# Side-chain changes in a minibinder against a thioesterase superfamily protein

The target was a thioesterase superfamily protein from Campylobacterales.

Target sequence: MAKEHSDNIDELIQVAITPQTALNTHERINTVYSGEIVKMEAGYAKVMLETIEGMRADDLGLVHGGFIFSAADFAAMAAVNEPNVVLASCNCLFLAPVRVGDTVTFEATEHQKEGRKRNVTVRGFVHEIKVFEGEFKTVVTERHVLRLDLMKNIDA

Starting binder sequence: GKLQAMTINLPSKDGKYIYKQRLFLLSDYEIELAIEQIRDGKVIKKYFAEVRVPMEITDENARLIFERVALKVAKLLDEMQ

Predicted complex (target, then binder):
């Protein structure tokens, strides 16, 4: 009978597990193309995007900036985490190229609330290299944006 | 280049759940996990895990390290049930 021994390496692996905050918005987002949430808490989200061939823009393997923006925006929406949040505007910079196969980590921090407006700063990194930075101005609407005053034109 | 992310699905000890673990390389010694606890095809709970390993994660050992981390995390999740 084989002896049971603790693997010394396994005993030295340090693990801290915490429950995650539930995502209350954008629940049907395609995480393959918009990234996956790694961590969330009130006013904060960390999203990780594994870049894949479907994001390739050219023969040299450049990732199209639209996919970088998509993941940054998702991180911003998750940081606000209101059911009826929408992006109103963004001022952003694409600071370095991303190659297919790179993993991009986005950190989103909500830093301002004014009524229904929520402002979120998002920074994206490949390892220690900043590839993206943006200020996302979001709005929390009274009800889902597709159910707002656009339906009043039908009644009037 | 060095493995950056991996998905590992492991059953709970009692077979009631699947732990879908997405492992992300954070540094030469650190791994983060996003974890979904799944029952009957539905996510019932989510966890975040922070992991530090005692040796440098390299191209050659990353997959093995991720697999051992996933097994240890699954055991700890079982204890939390």
């Amino acid at each position: 009978m084989a002896k049971e021994h603790s693997d010394n390496i396994d005993e030295l692996i340090q693990v801290a597990i915490t429950p995650q905050t539930a995502l209350n918005t954008h629940e049907r987002i395609n995480t393959v193309y918009s990234g996956e949430i790694v961590k969330m808490e009130a006013g904060y989200a960390k999203v990780m995007l594994e870049t894949i061939e479907g994001m390739r823009a050219d023969d040299l393997g450049l990732v199209h900036g639209g996919f970088i923006f998509s993941a940054a925006d998702f991180a911003a929406m998750a940081a606000v985490n209101e059911p009826n949040v929408v992006l109103a505007s963004c001022n952003c910079l694409f600071l370095a190229p991303v190659r297919v196969g790179d993993t991009v980590t986005f950190e989103a921090t909500e830093h301002q609330k004014e009524g229904r407006k929520r402002n979120v700063t998002v920074r994206g990194f490949v390892h220690e290299i900043k590839v993206f930075e943006g200020e996302f101005k979001t709005v929390v609407t009274e009800r889902h944006v597709l159910r707002l005053d656009l339906m009043k034109n039908i009644d009037a | 280049g060095k493995l950056q992310a991996m998905t590992i699905n492991l059953p709970s000890k009692d077979g009631k759940y699947i732990y879908k673990q997405r492992l992300f390389l954070l540094s030469d010694y650190e791994i983060e996990l996003a974890i979904e606890q799944i029952r009957d095809g539905k996510v019932i709970k989510k966890y975040f895990a922070e992991v530090r390993v005692p040796m440098e994660i390299t191209d050659e050992n990353a997959r093995l390290i991720f697999e051992r981390v996933a097994l240890k995390v699954a055991k700890l999740l079982d204890e939390m049930q």

All structures and effects on binding described here were computed predictions, and none was measured in a laboratory.

1. The first mutant put glutamate in place of Leu76, a binder helix residue that lay against target Val15 and Ile17. Following this mutation, predicted binding was essentially unaltered, and the starting design remained the running best. Glu76 lost Ile17 but still touched Val15, suggesting that the carbon stem of glutamate supplied enough packing here.

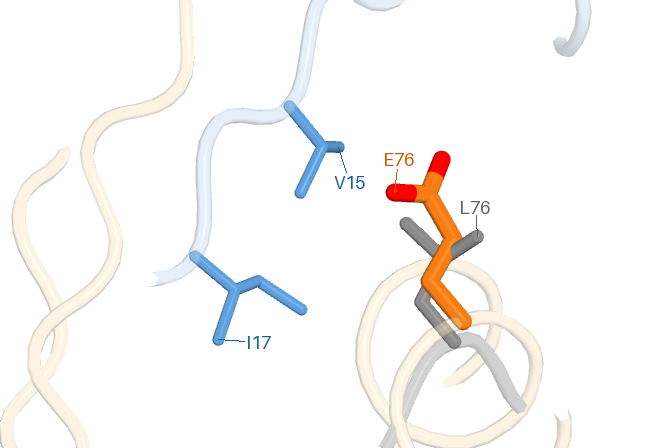
Glutamate (orange) in place of binder Leu76 (gray), with target Val15 and Ile17 (blue). Throughout, dashed lines are the polar contacts of just the one model drawn; a bond that most other predictions lack is treated as absent in the text.

2. Lysine went in place of Phe48 on the binder's fourth strand, where phenylalanine made a backbone hydrogen bond with target Thr18 and touched Gln20, Val38 and Lys39. For this mutant, binding was expected to be weaker than the running best's. Lys48 kept Thr18 and Gln20 but lost the other two contacts. The missing packing probably mattered, and a positive charge may have been unwelcome near target Lys39.

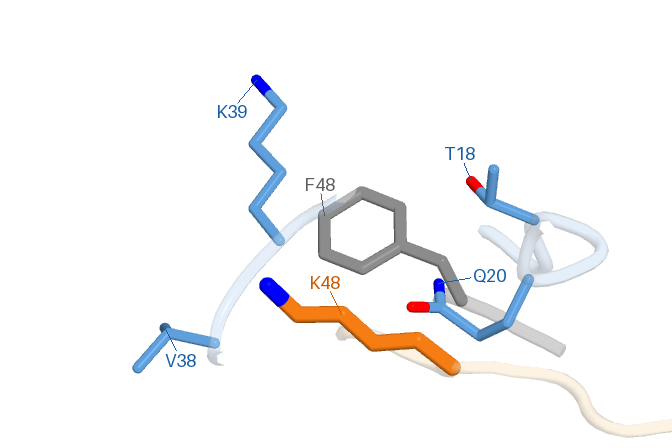
Lysine in place of binder Phe48, with target Thr18, Gln20, Val38 and Lys39.

3. The binder received tyrosine in place of Ala49, whose methyl group rested on target Ile17. In this mutant, the modelled interaction was greatly weakened. The binder could no longer be placed reliably on the target, perhaps because a ring could not fit where alanine had sat.

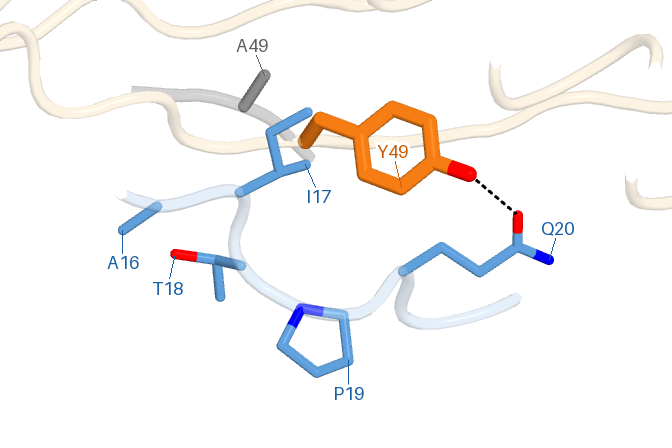
Tyrosine in place of binder Ala49, with target Ala16 through Gln20.

4. On the binder's third strand came phenylalanine in place of Leu33, which only grazed target Val38. With this mutation, the complex was predicted to be about as stable as before. Phe33 made no consistent target contact, the likely reason it mattered little. Elsewhere, binder Glu50 gained a salt bridge to target Lys39, while binder Val73 lost touch with target Val15.

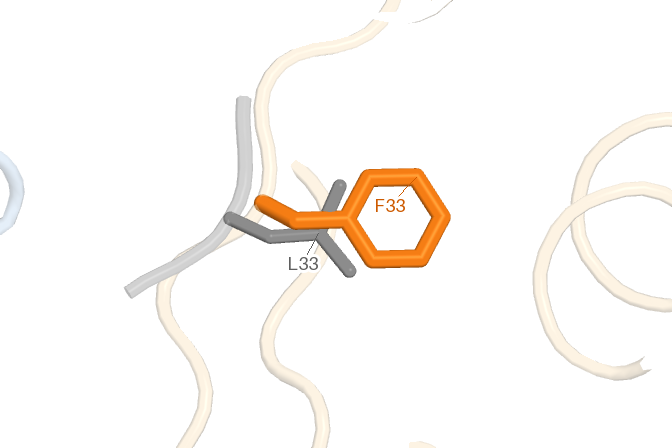
Phenylalanine in place of binder Leu33.

5. This mutant had arginine in place of Ala49, the binder's small contact with target Ile17. Following the mutation, computed binding was sharply reduced, and no dependable bound arrangement emerged. Arginine and tyrosine differ chemically but are both large, so lack of room was the simplest inference.

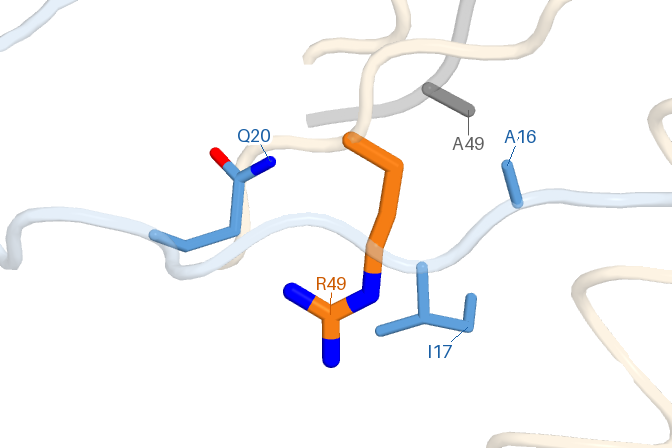
Arginine in place of binder Ala49, with target Ala16, Ile17 and Gln20.

6. Two binder mutations came together: leucine in place of Ala34, which brushed target Ile37 and Val38, and tryptophan in place of Glu50, whose backbone bonded to target Ala16. For this mutant, expected binding fell below the running best's. Leu34 reached target Glu36 and Trp50 kept the backbone bond, but binder Phe24 and Val73 lost target Val38 and Val15, respectively. The added bulk may have disturbed the fit, though neither mutation could be blamed alone.

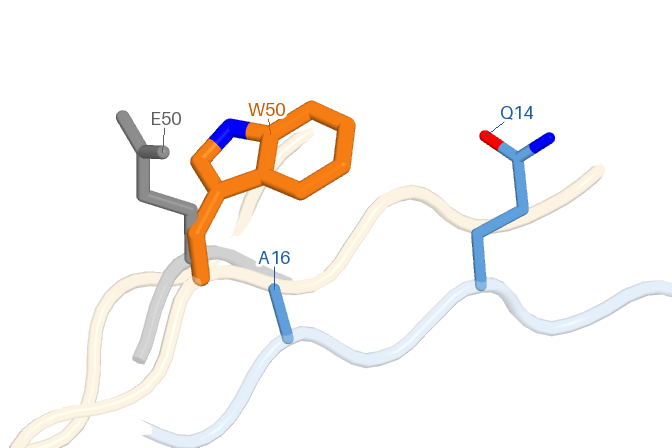
Tryptophan in place of binder Glu50, with target Gln14 and Ala16.

7. The binder helix took tyrosine in place of Arg68, which formed a salt bridge with target Asp10. In this mutant, the predicted interaction was preserved. Tyr68 hydrogen-bonded to Asp10 and lay against it and target Ile13, while binder Lys72 took over the salt bridge. These gains may have offset helix contacts lost at target Ile13 and Val15.

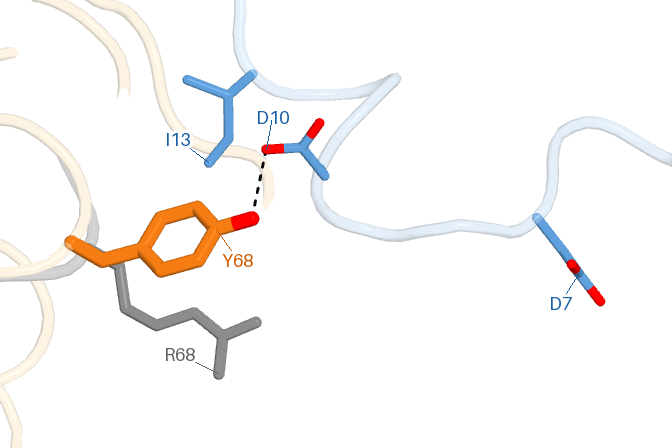
Tyrosine in place of binder Arg68, with target Asp7, Asp10 and Ile13.

8. Farther along the binder helix came lysine in place of Val73, which touched target Val15. With this mutation, the complex was predicted to be far less stable, and the binder's position became uncertain. Other mutants had shed that contact harmlessly, so the likelier problem was a long, charged side chain in nonpolar surroundings.

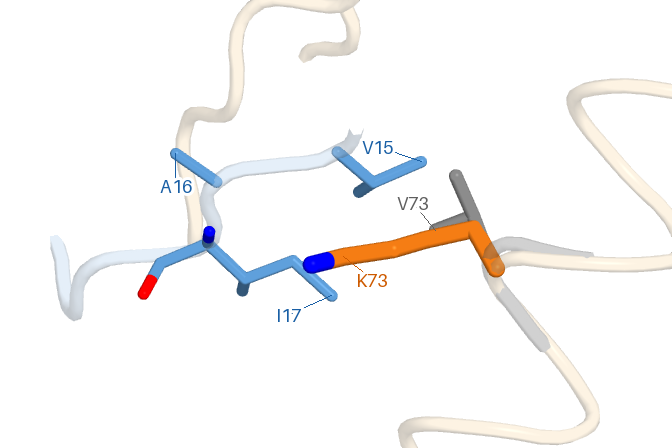
Lysine in place of binder Val73, with target Val15, Ala16 and Ile17.

9. This binder combined tyrosine in place of Ala49 with phenylalanine in place of Val73, changing residues that touched target Ile17 and Val15, respectively. Following these mutations, predicted binding was greatly reduced, with no trustworthy placement of the binder. Tyr49 alone had done similar damage, so the effect of Phe73 remained unknown.

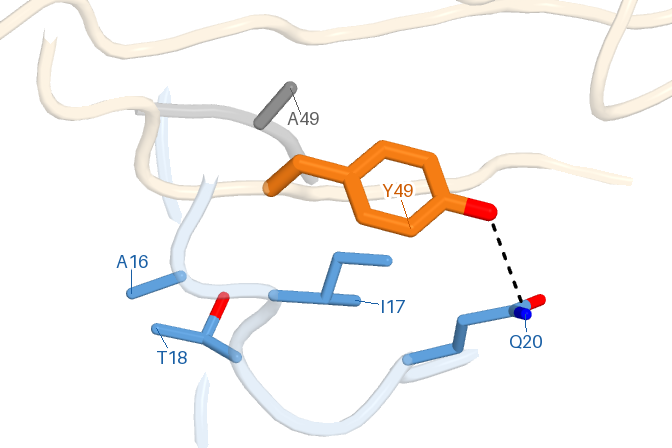
Tyrosine in place of binder Ala49, with target Ala16, Ile17, Thr18 and Gln20.

10. The starting binder, still the running best, received tyrosine in place of Leu26, a second-strand residue in faint contact with target Lys46. For this mutant, binding was expected to be stronger, and it became the running best. Tyr26 also only skimmed that lysine, so the contacts did not explain the gain.

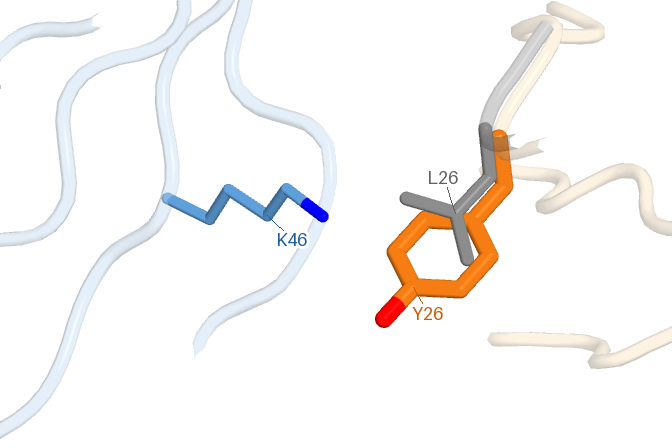
Tyrosine in place of binder Leu26, with target Lys46.

11. With Tyr26 carried forward, the binder took asparagine in place of Phe48, which paired with target Thr18 and touched Gln20, Val38 and Lys39. In this mutant, the modelled interaction was strengthened, and Asn48 was kept. It retained the Thr18 pairing and the packing against Gln20 and Val38, adding hydrogen bonds to Gln20 and the backbone of target Ile37 and Val38. A compact, neutral amide apparently satisfied polar groups that the ring could not. New contacts also appeared elsewhere, including binder Tyr47 against target Pro19.

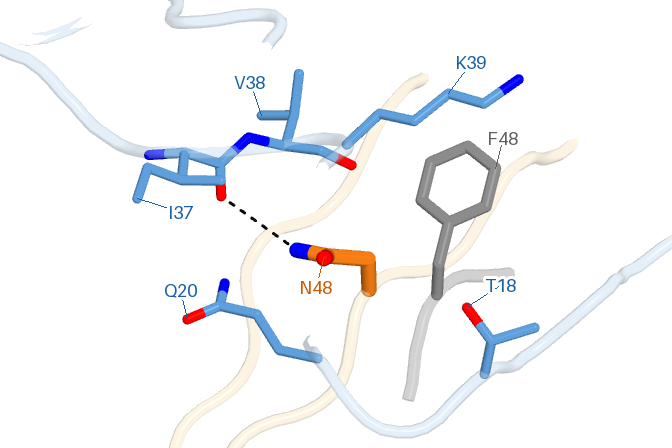
Asparagine in place of binder Phe48, with target Thr18, Gln20, Ile37, Val38 and Lys39.

12. A binder loop received arginine in place of Gln4, which scarcely reached target Gly101, Thr103 and His127. With this mutation, the complex was expected to be about as stable as before. Arg4 touched target Asp102 and hydrogen-bonded to His127, but the cost of immobilizing a flexible side chain may have cancelled the benefit.

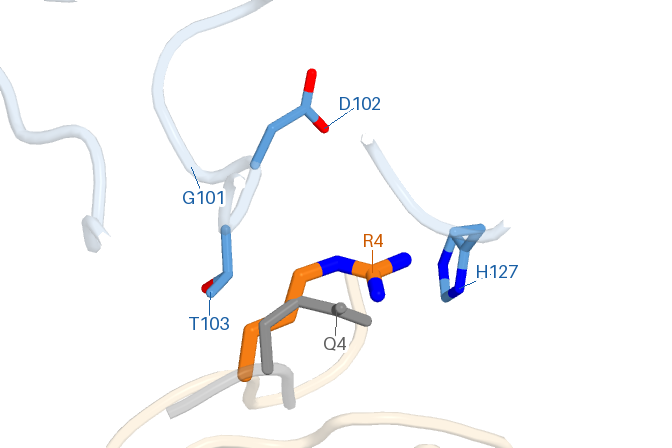
Arginine in place of binder Gln4, with target Gly101, Asp102, Thr103 and His127.

13. Leucine went in place of the binder's Lys46, which lay against target Gln20 and shared a backbone hydrogen bond with it. Following this mutation, computed binding dropped steeply. Leu46 kept both contacts and added target Ala22, but binder Asn48 lost its bond to target Ile37, and binder Ala5 and Glu32 lost some packing. A shifted fit was possible, though the contacts hardly explained so large a drop.

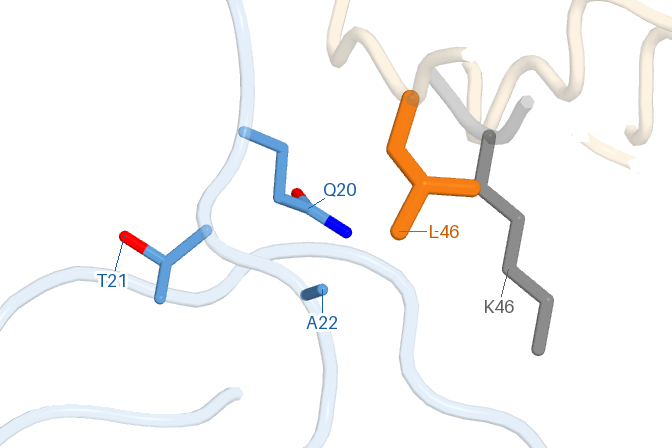
Leucine in place of binder Lys46, with target Gln20, Thr21 and Ala22.

14. The binder next carried glutamate in place of Lys45, which touched target Pro19, and tyrosine in place of Met80, which touched target Ile17. For this mutant, expected binding was on par with the running best's. Glu45 only grazed Pro19, and Tyr80 had no consistent partner. Both old contacts seemed dispensable, unless gains elsewhere, such as a bond from binder Gln4 to target Thr103, compensated.

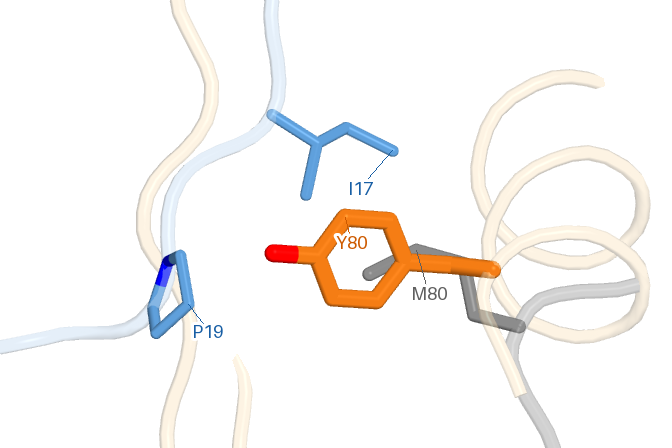
Tyrosine in place of binder Met80, with target Ile17 and Pro19.

15. Lysine went in place of both Arg22 and Glu32 of the binder. Arg22 had formed salt bridges with target Glu36 and Glu50, while Glu32 had bridged to target Lys46 and touched Val38 and Met48. In this mutant, the predicted interaction was strengthened, and both mutations joined the running best. Yet Lys22 bridged only to target Glu50, and Lys32, though it kept the packing, lay against the like-charged target Lys46. Packing by the lysine stems may have helped, but the contacts offered no clear explanation, and neither mutation was tested alone.

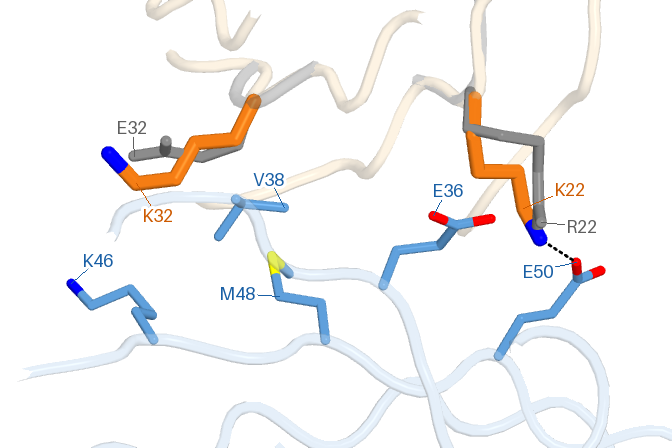
Lysines in place of binder Arg22 and Glu32, with target Glu36, Val38, Lys46, Met48 and Glu50.

16. The binder's first strand took isoleucine in place of Ala5, which sat against target Glu50. With this mutation, the complex was predicted to be less stable. Ile5 still touched that glutamate, but binder Lys22 lost its salt bridge to it, and binder Phe24 parted from target Thr103. The branched side chain probably crowded its neighbours.

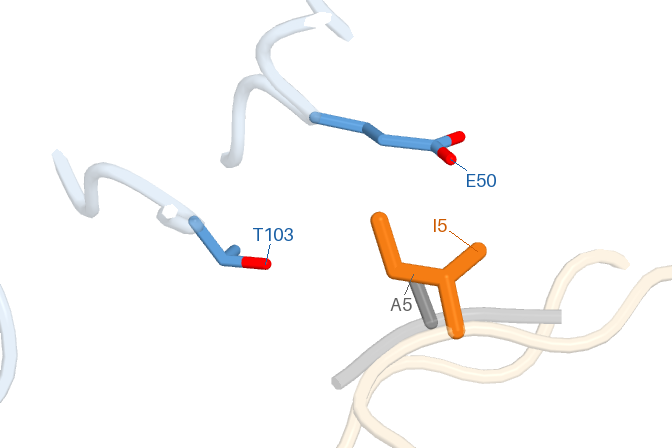
Isoleucine in place of binder Ala5, with target Glu50 and Thr103.

17. Histidine went in place of binder Asn48, which hydrogen-bonded to target Thr18, Gln20 and Ile37 and touched Val38. Following this mutation, modelled binding was about unchanged, so asparagine stayed. His48 kept the first two bonds and spread across target Ile37 through Met40. Broader packing may have made up for the lost Ile37 bond.

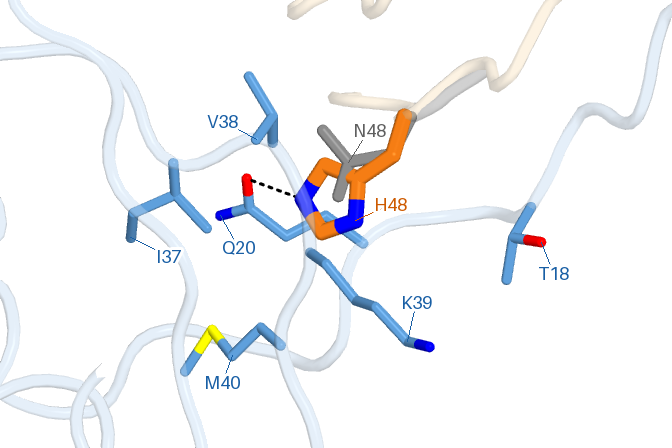
Histidine in place of binder Asn48, with target Thr18, Gln20 and Ile37 through Met40.

18. This binder had glutamine in place of Lys46, the backbone partner of target Gln20, and glutamate in place of Pro54, a loop residue touching target Leu12 and Ile13. For the pair, binding was expected to roughly match the running best's. Gln46 preserved the Gln20 contacts, while Glu54 lost Ile13 but gained a backbone hydrogen bond with Leu12. Unlike proline, glutamate has a backbone NH to donate, which may have evened the trade.

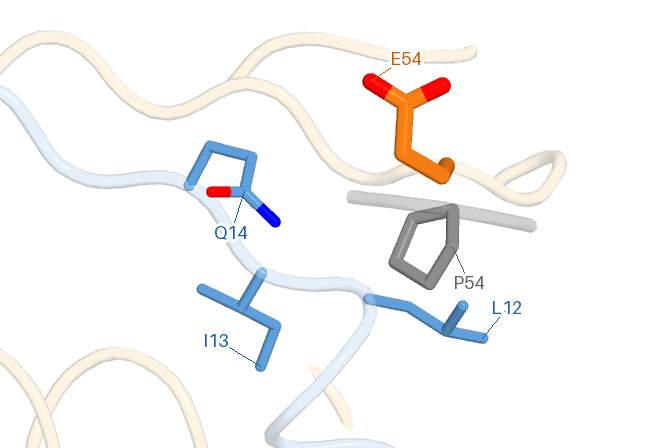
Glutamate in place of binder Pro54, with target Leu12, Ile13 and Gln14.

19. The binder helix received tyrosine in place of Lys72, which bonded to the backbone of target Asp10 and Ile13 and lay along Ile13 and Val15. In this mutant, the computed interaction was preserved, and the running best stood. Tyr72 touched all three residues without those bonds, while binder Val53 and Val69 lost target Ile13. The ring's broad surface plausibly compensated.

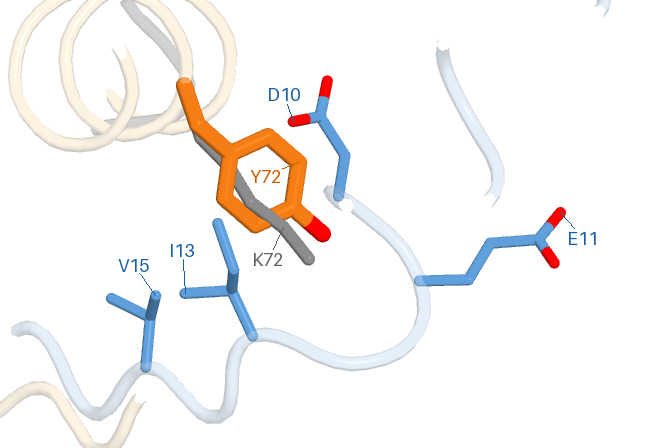
Tyrosine in place of binder Lys72, with target Asp10, Glu11, Ile13 and Val15.

The best design overall was mutant 15, carrying lysine in place of Arg22, tyrosine in place of Leu26, lysine in place of Glu32 and asparagine in place of Phe48. Its predicted binding was far better than the starting design's, and its interface was modelled with confidence.

Final binder sequence: GKLQAMTINLPSKDGKYIYKQKLFLYSDYEIKLAIEQIRDGKVIKKYNAEVRVPMEITDENARLIFERVALKVAKLLDEMQ

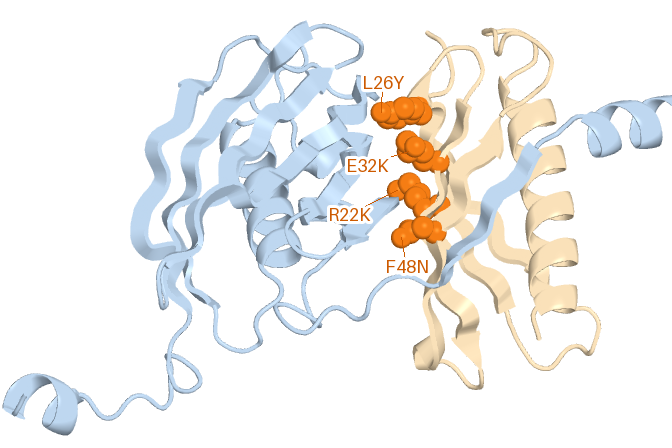
The final complex, with the target pale blue, the binder pale orange and side chains that differ from the start as orange spheres.

The predictions favored a binder whose fourth strand paired with the target, joining the backbones of binder positions 46, 48, 50 and 52 to target Gln20, Thr18, Ala16 and Gln14. Alongside, the target's nonpolar Ile13, Val15 and Ile17 were covered by binder Tyr47, Ala49, Val51, Val53 and the helix. Binder position 49 appeared to need a small side chain. Position 48 did best with asparagine or histidine, which hydrogen-bonded to target Gln20 while still touching Val38, and position 46 suited a long polar residue, either lysine or, in a double mutant, glutamine.

Across the rest of the binder's sheet, the predictions favored a small Ala5, the Lys22 and Lys32 pair, and tyrosine at 26. In the final model, binder Phe24, Tyr26 and Lys32 gathered around target Met48, Tyr26 hydrogen-bonded to target Lys46, and Lys22 bridged to target Glu50. Binder positions 4, 33, 68, 72 and 76 each tolerated the one substitution tried, without gain.

The largest predicted penalties in the binder came from bulk at 49, lysine at 73 and leucine at 46. Lysine at 48, isoleucine at 5, and leucine at 34 combined with tryptophan at 50 were also disfavored.